Designing a minibinder against a Treponema HTH cro/C1-type protein: binder changes and their predicted effects

The target is the HTH cro/C1-type domain-containing protein from Treponema, possibly a single domain of it.

Target sequence: MGSTFRQNLKDELSFQGMTVKELSAKTGIPKPTLDCYLSSRETMPPASAAVRIAQALKVSVEFLVTGGETRKTETLLNELKYKSVKDILADLLKLDENTLTYIRPMIHAAVEAQEGRAVAEKKSPTYGPDSDK

Starting binder, 94 residues: SDEELDALLDLAKRLIRANPALTERQKDRLVEMFERYARLARRRGGGDGAEEDEADLALAVTILIVAPNSPEVARAVYRFLSRKAEELEAEDDD

The predicted pose of the binder on its target:
């Protein structure tokens, strides 16, 4: 389920600390019209209005319609369901730079070992002939 | 713990204030969101989910570290914490 224009506009106004009154002044769009775009009806503005809103917020029309790159990052954050990954990241943040420097090669080596296991598994004859072509 | 939440907040504030792609108002809003989230997490205390709340805050800070100059990442973190704060407020019936 993707983000909506209403939600993207609401969140951006909040993030920038801009009121609907300020947006109205910047865009030349009447406040009641902007309130409709923010309403639960989720009215999609016409293209000309969307362009003026995007320009006032210094974002793209694509961002307002789809969420753009921000939506991908937000989705990743919400879909992280590995509590252990979150705990590992929290622990890494507690480390000083010297300790992180020692750990970085270990992480790289683990990645290489994982890639080596993936190669070995492809060569292993499990049930052999089923290698899905 | 309260000490870990404080450390995460302090780091978040420094990362946010150092981000050259954010306006001062955006920096203020993001700092306020981190502070709001931390307050709600503290109110939940030792209840179920308290460790997940702290982990979510740590994740948000980690992402700011990975992309310290990205306005798109800062926006995503803002929206992530905003939704989590709303969830905590909905669970915290008086």
């Amino acid at each position: 389920m993707g983000s909506t224009f209403r939600q993207n506009l609401k969140d951006e106004l909040s993030f920038q600390g801009m009121t609907v009154k300020e947006l109205s002044a910047k865009t030349g769009i009447p406040k009641p019209t902007l309130d409709c775009y923010l309403s639960s009806r989720e009215t999609m503005p016409p293209a000309s209005a969307a362009v003026r809103i995007a320009q006032a917020l210094k974002v793209s029309v694509e961002f307002l319609v789809t969420g753009g790159e921000t939506r991908k990052t937000e989705t990743l954050l919400n879909e992280l369901k590995y509590k252990s990954v979150k705990d590992i990241l929290a622990d890494l943040l507690k480390l000083d730079e010297n300790t992180l420097t020692y750990i970085r090669p270990m992480i790289h080596a683990a990645v290489e070992a994982q890639e080596g296991r993936a190669v070995a598994e492809k060569k292993s004859p499990t049930y052999g002939p089923d290698s899905d072509k | 713990s309260d000490e870990e939440l404080d450390a995460l907040l302090d780091l978040a504030k420094r990362l946010i204030r150092a981000n050259p792609a954010l306006t001062e108002r955006q920096k203020d809003r993001l700092v306020e969101m981190f502070e709001r989230y931390a307050r709600l997490a503290r109110r939940r205390g030792g209840g179920d989910g308290a460790e997940e709340d702290e982990a979510d805050l740590a994740l948000a800070v980690t992402i700011l570290i990975v992309a310290p100059n990205s306005p798109e990442v800062a926006r995503a973190v803002y929206r992530f914490l905003s939704r989590k704060a709303e969830e905590l407020e909905a669970e915290d019936d008086d």

Everything below, structures and binding effects alike, was calculated by computer; none of it was measured in a laboratory.

Round 1. The starting design was the first baseline, and two swaps on the binder's helix 4 were made together: E72L and R79M. E72 used its backbone to hydrogen-bond the target's T70. R79 did more with its side chain, hydrogen-bonding the target's N8 and forming salt bridges with its D11 and E74. E72L with R79M was predicted to weaken binding to the target, so the baseline stayed as it was. The model no longer placed the binder with confidence, so no new contacts can be read. A likely factor is that methionine has no charge to offer D11 and E74, though the pair cannot be separated here.

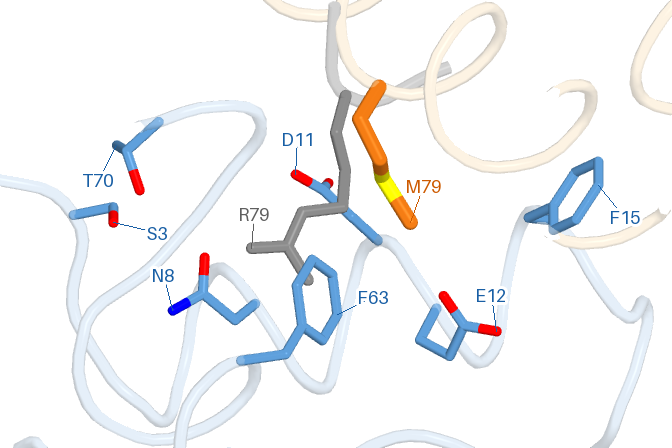
Close-up of R79M, with the old side chain in gray, the new one in orange and target residues including N8, D11 and E12 in blue. The close-ups each come from a single predicted structure, whose polar contacts are dashed; the description keeps to bonds found in a majority of the models.

Round 2. The swap was Q26I, on the binder's helix 2, where Q26 lay against the target's F15 and Q16. The interaction between the target and the Q26I variant was predicted to suffer, and the baseline was kept. I26 still touched F15 but lost Q16. Further off, the binder's V61 and T62 let go of the target's L93 and L89, while L8, V66 and A74 picked up contacts with L89, I107 and F15. Isoleucine is shorter and branched, so it probably could not cover both F15 and Q16 as the longer glutamine had.

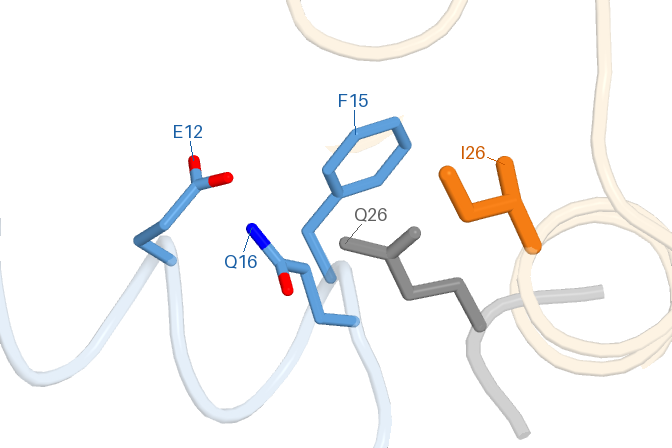
Close-up of Q26I beside the target's E12, F15 and Q16.

Round 3. Two swaps came together: L22Y, in the loop before the binder's helix 2, and A74L, on helix 4. In the baseline both L22 and A74 sat at the margin, only grazing the target's F15. Variant L22Y/A74L, scored against the target: a predicted loss in affinity. The baseline did not change. The model gave no trustworthy placement for the complex, so neither new side chain can be assigned a contact. Both swaps added bulk near F15, and crowding there is a possible cause, but the round does not show which swap mattered.

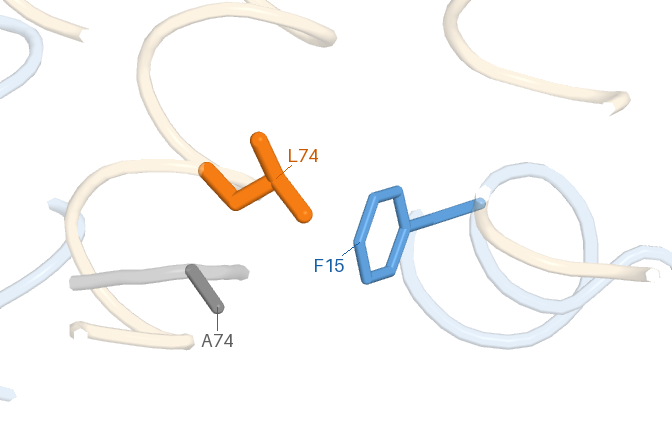
Close-up of A74L beside the target's F15.

Round 4. I65L changed a residue on the binder's helix 3, where I65 rested against the target's L93. The swap was predicted to leave binding to the target essentially unchanged, and the baseline was retained. L65 held no lasting contact with the target, and the neighboring V61 also lost its touch on L93. Leucine and isoleucine are equally greasy and nearly equal in size, so little changed chemically. The result suggests that contact with L93 added little to the predicted binding.

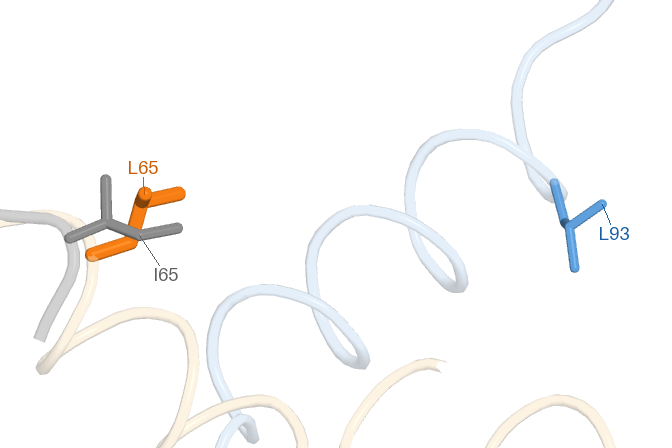
Close-up of I65L beside the target's L93.

Round 5. Q26M on helix 2 was paired with F80W on helix 4. Q26 covered the target's F15 and Q16, while F80 lay on its L77 and N78. The interaction between the target and the Q26M/F80W variant was predicted to benefit, and this double variant became the new baseline. M26 kept both of the contacts Q26 had made. W80 stayed on L77 and now hydrogen-bonded N78, something phenylalanine cannot do with its side chain. That extra polar contact may have helped, but with two swaps made at once the gain cannot be assigned to either.

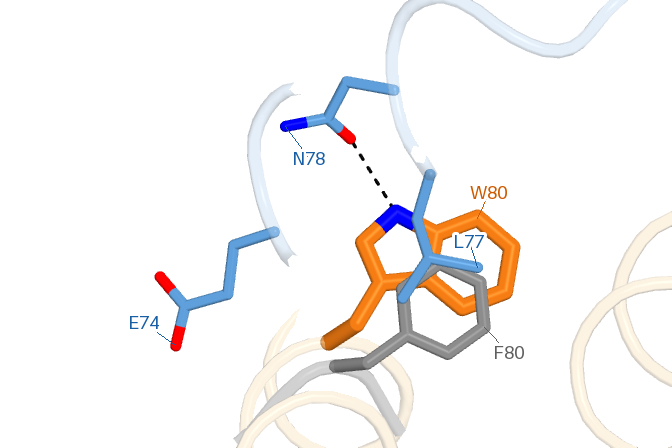
Close-up of F80W beside the target's E74, L77 and N78.

Round 6. R29Q altered a helix 2 residue that reached the turn after the target's F15. R29 hydrogen-bonded both the backbone and the side chain of the target's S14, and lay against F15 and G17. Variant R29Q, scored against the target: no real change in predicted affinity. The baseline stayed. Q29 kept the bond to the S14 backbone and its place on F15 and G17, losing only the bond to the S14 side chain; the binder's T62 also came away from L89. Glutamine is polar too, and R29 had no acidic partner among its contacts, so the positive charge was probably dispensable.

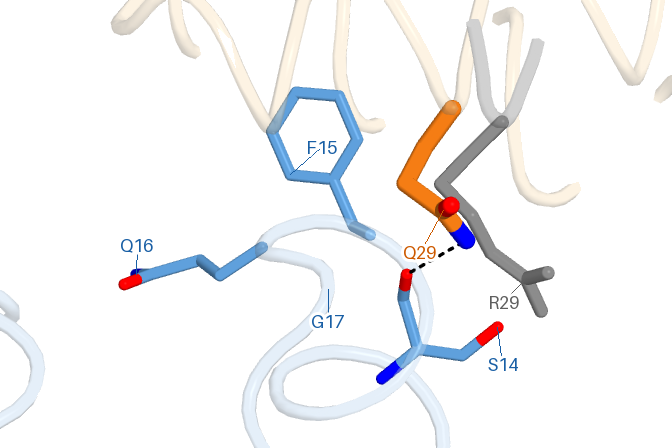
Close-up of R29Q beside the target's S14, F15, Q16 and G17.

Round 7. I63L on helix 3 was combined with Y78F on helix 4. I63 sat on the target's L77. Y78 lay against S14 and F15 and hydrogen-bonded S14 at both its backbone and its side chain. I63L with Y78F was predicted to leave binding to the target about where it was, so the baseline carried on. L63 still covered L77, and F78 kept its place on S14 and F15 without the hydrogen bonds. Elsewhere the binder's A55 and L59 gained contacts with Y82 and V85. Perhaps the ring at position 78 mattered more than its hydroxyl, although an offsetting effect from I63L cannot be excluded.

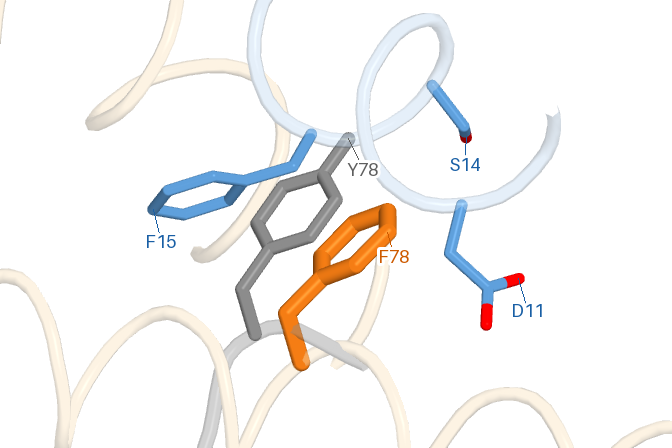
Close-up of Y78F beside the target's D11, S14 and F15.

Round 8. L22F returned to the loop before helix 2, where L22 made only marginal contact with the target's F15. The interaction between the target and the L22F variant was predicted to suffer, and the baseline was left alone. F22 found no stable contact with the target, and the binder's R29 lost its hydrogen bond to the S14 side chain. That lost bond is a poor explanation, since R29Q gave it up at no predicted cost. The contacts do not account for the drop.

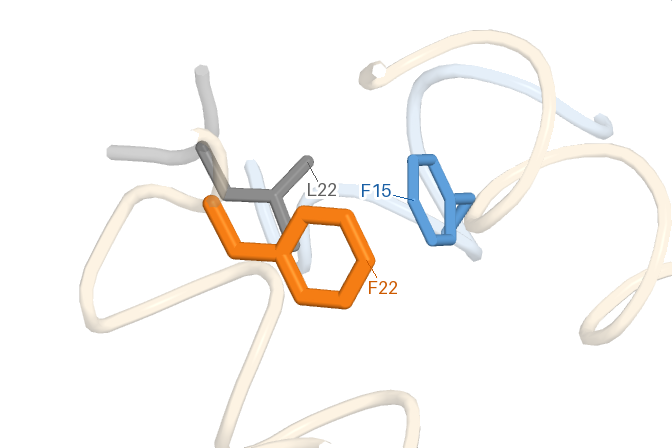
Close-up of L22F beside the target's F15.

Round 9. P71I and Y78F were made together on helix 4. P71 merely brushed the target's F15, while Y78 still held S14 through hydrogen bonds and lay on S14 and F15. Variant P71I/Y78F, scored against the target: a predicted gain in affinity. It became the new baseline. I71 now lay firmly against F15, F78 kept its contacts with S14 and F15, and the binder's E72 gained a side-chain hydrogen bond to T70. More greasy surface around F15 is a reasonable explanation, but the two swaps were not tested apart.

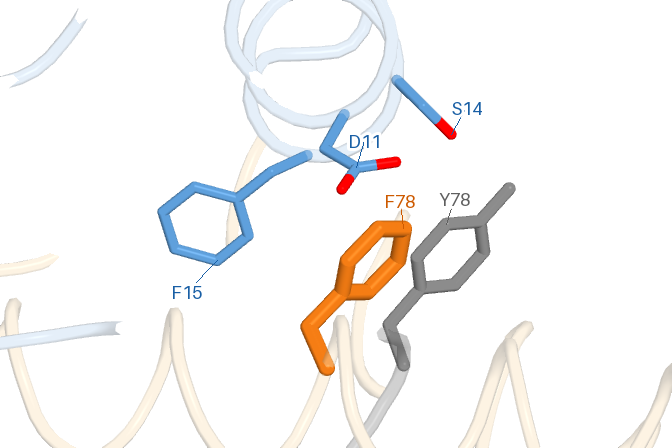
Close-up of Y78F, from the pair with P71I, beside the target's D11, S14 and F15.

Round 10. K84Y changed a residue near the end of the binder's helix 4. K84 sat close to the target's K81, placing two positive charges near each other. The swap was predicted to strengthen binding to the target by a large margin, and it was carried forward as the new baseline. Y84 lay against K81 and hydrogen-bonded N78. On helix 3, E52 formed a salt bridge with K86, and D56 reached K81 with both packing and a salt bridge. Removing the repulsion between like charges probably helped, with the tyrosine adding contacts of its own.

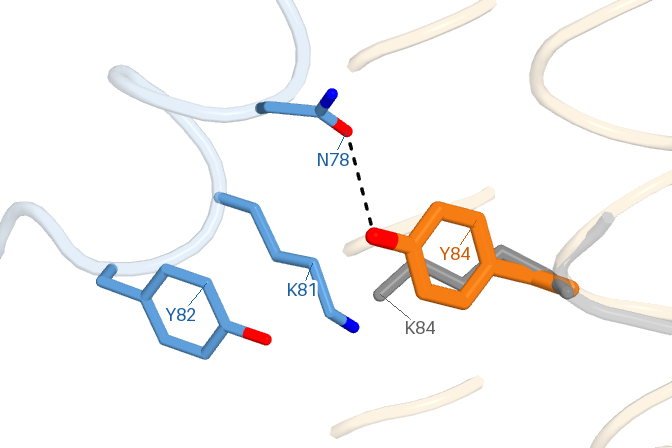
Close-up of K84Y beside the target's N78, K81 and Y82.

Round 11. W80L tested the tryptophan on helix 4, which by now covered the target's L77 and K81 and hydrogen-bonded N78. The interaction between the target and the W80L variant was predicted to suffer badly, and the baseline kept its tryptophan. L80 held on to L77 alone, and the binder's L59 also came off L77. Leucine is smaller and has no polar group in its side chain, so it could replace neither the hydrogen bond nor the broad aromatic surface.

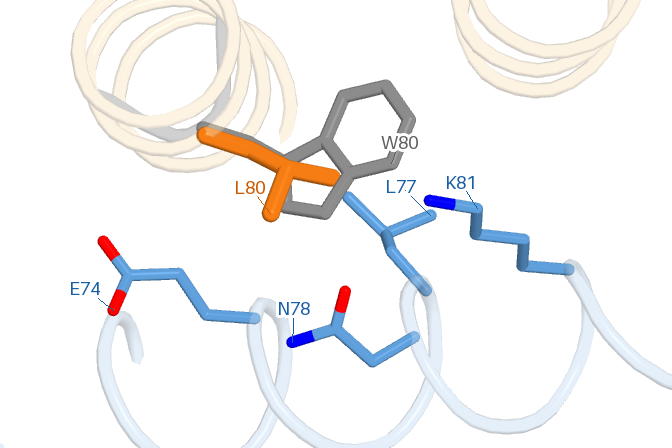
Close-up of W80L beside the target's E74, L77, N78 and K81.

Round 12. M26Q put the starting design's glutamine back at position 26 on helix 2, where M26 covered the target's F15 and Q16. Variant M26Q, scored against the target: a large predicted loss in affinity. The baseline held. Q26 touched the same two residues, so the list of contacts does not explain the size of the drop. One plausible reason is that methionine, being greasier, is better suited to lying on the aromatic F15.

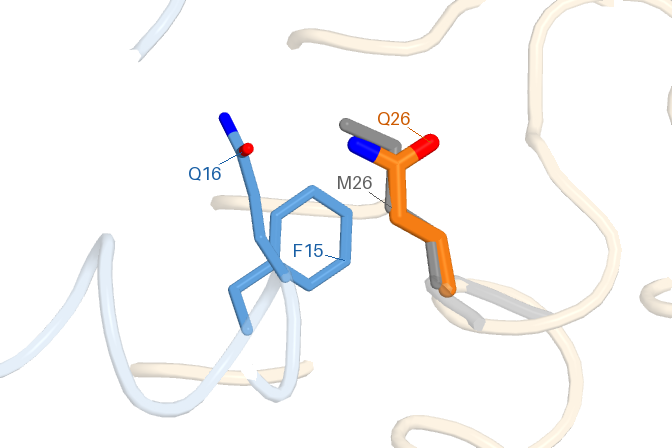
Close-up of M26Q beside the target's F15 and Q16.

Round 13. A76V enlarged a small helix 4 residue that sat snugly on the target's T73. The swap was predicted to weaken binding to the target severely, and it was not kept. V76 touched T70 as well as T73, yet the binder's W80 lost its packing on K81 and E52 lost its salt bridge with K86. The bulkier side chain probably crowded a tight spot and disturbed better contacts nearby.

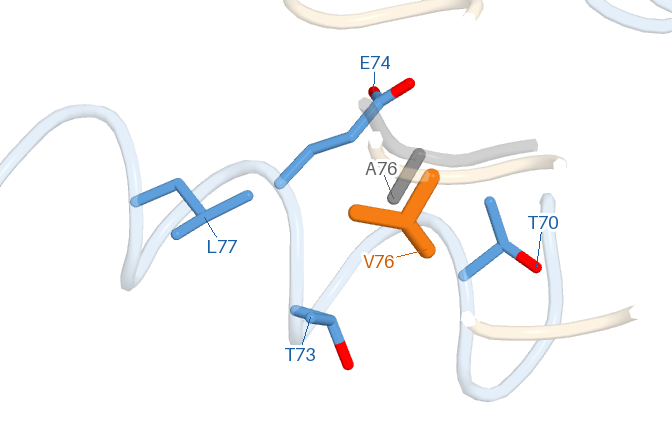
Close-up of A76V beside the target's T70, T73, E74 and L77.

Round 14. R79A cut back the helix 4 arginine, this time on its own. R79 hydrogen-bonded the target's N8, formed salt bridges with D11 and E74, and lay against D11, T70 and E74. The interaction between the target and the R79A variant was predicted to suffer heavily, so R79 remained in the baseline. A79 hardly reached D11 or E74. The likely reason is simple: alanine has neither the length nor the charge to satisfy two acidic residues.

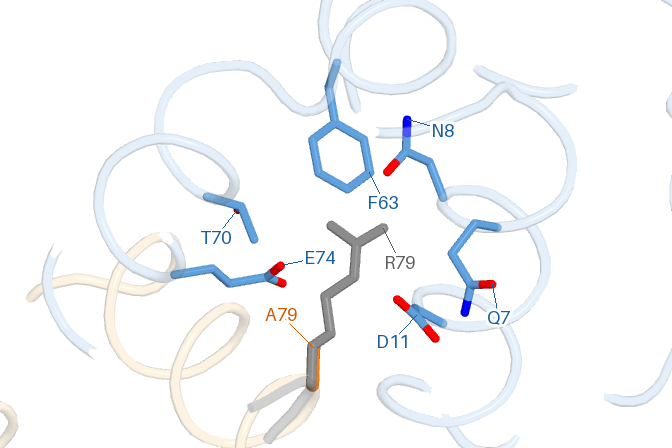
Close-up of R79A beside target residues including N8, D11, T70 and E74.

Round 15. F78L replaced the helix 4 phenylalanine, which lay on the target's S14 and F15. Variant F78L, scored against the target: a steep predicted loss in affinity. The baseline was unchanged. L78 kept F15 but lost S14; the binder's R29 came off F15, and E52 dropped its salt bridge with K86. Leucine is greasy but not aromatic, which suggests that this spot favors a flat ring against F15.

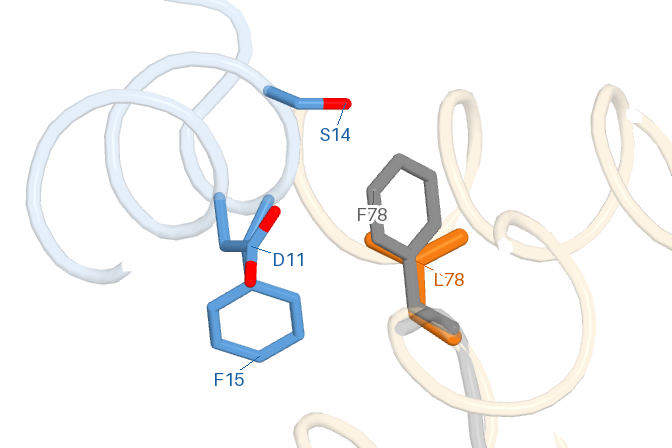
Close-up of F78L beside the target's D11, S14 and F15.

Round 16. L59K placed a positive charge in the middle of the binder's helix 3, where L59 rested on the target's L77, L80 and K86. The swap was predicted to weaken binding to the target greatly, and the baseline stood. K59 hydrogen-bonded the backbone of L77 and L80 and lay on L80 and Y82. Meanwhile the binder's E4 and E52 lost their salt bridges with K94 and K86, and A55 shifted from K86 to Y82. A charged side chain probably suits this greasy, lysine-edged patch poorly.

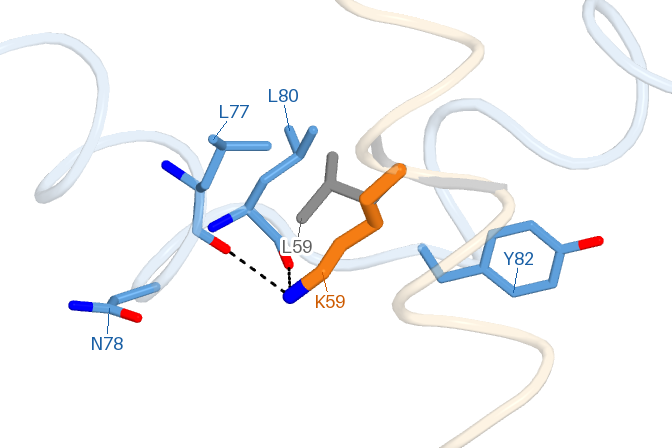
Close-up of L59K beside the target's L77, N78, L80 and Y82, with the old binder laid onto the new pose.

The best design overall was the baseline set in round 10, which carried Q26M, P71I, Y78F, F80W and K84Y and was predicted to bind far better than the starting design.

Final binder: SDEELDALLDLAKRLIRANPALTERMKDRLVEMFERYARLARRRGGGDGAEEDEADLALAVTILIVAPNSIEVARAVFRWLSRYAEELEAEDDD

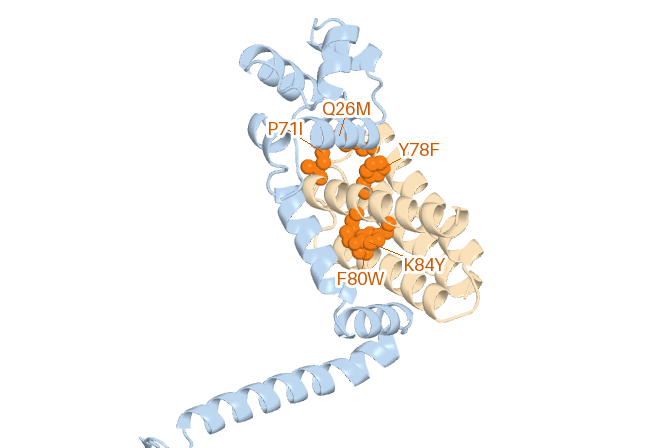
The whole final complex, with the target in pale blue, the binder in pale orange and the side chains that differ from the start as orange spheres.

For this target, the predictions favor a binder whose helix 4 carries most of the interface, supported by helices 2 and 3. Around the target's F15, they favor a long, unbranched, greasy residue at position 26 and an aromatic one at 78; isoleucine at 71 came with a gain, but only alongside Y78F. Position 79 needs arginine's reach and charge for D11 and E74. Position 80 favors tryptophan over leucine, to cover L77 and K81 and hydrogen-bond N78, and position 84 favors tyrosine over lysine beside K81. Position 59 should stay greasy against L77 and L80, and position 76 should stay small against T73. The target's lysines at 81, 86 and 94 are met by acidic residues on the binder, such as E4, E52, E54 and D56, though none of these was itself swapped. What to avoid is added positive charge near those lysines, extra bulk at position 76 or in the loop at 22, and the loss of the arginine at 79. Positions 29 and 65 looked more tolerant, each accepting the one similar replacement tried.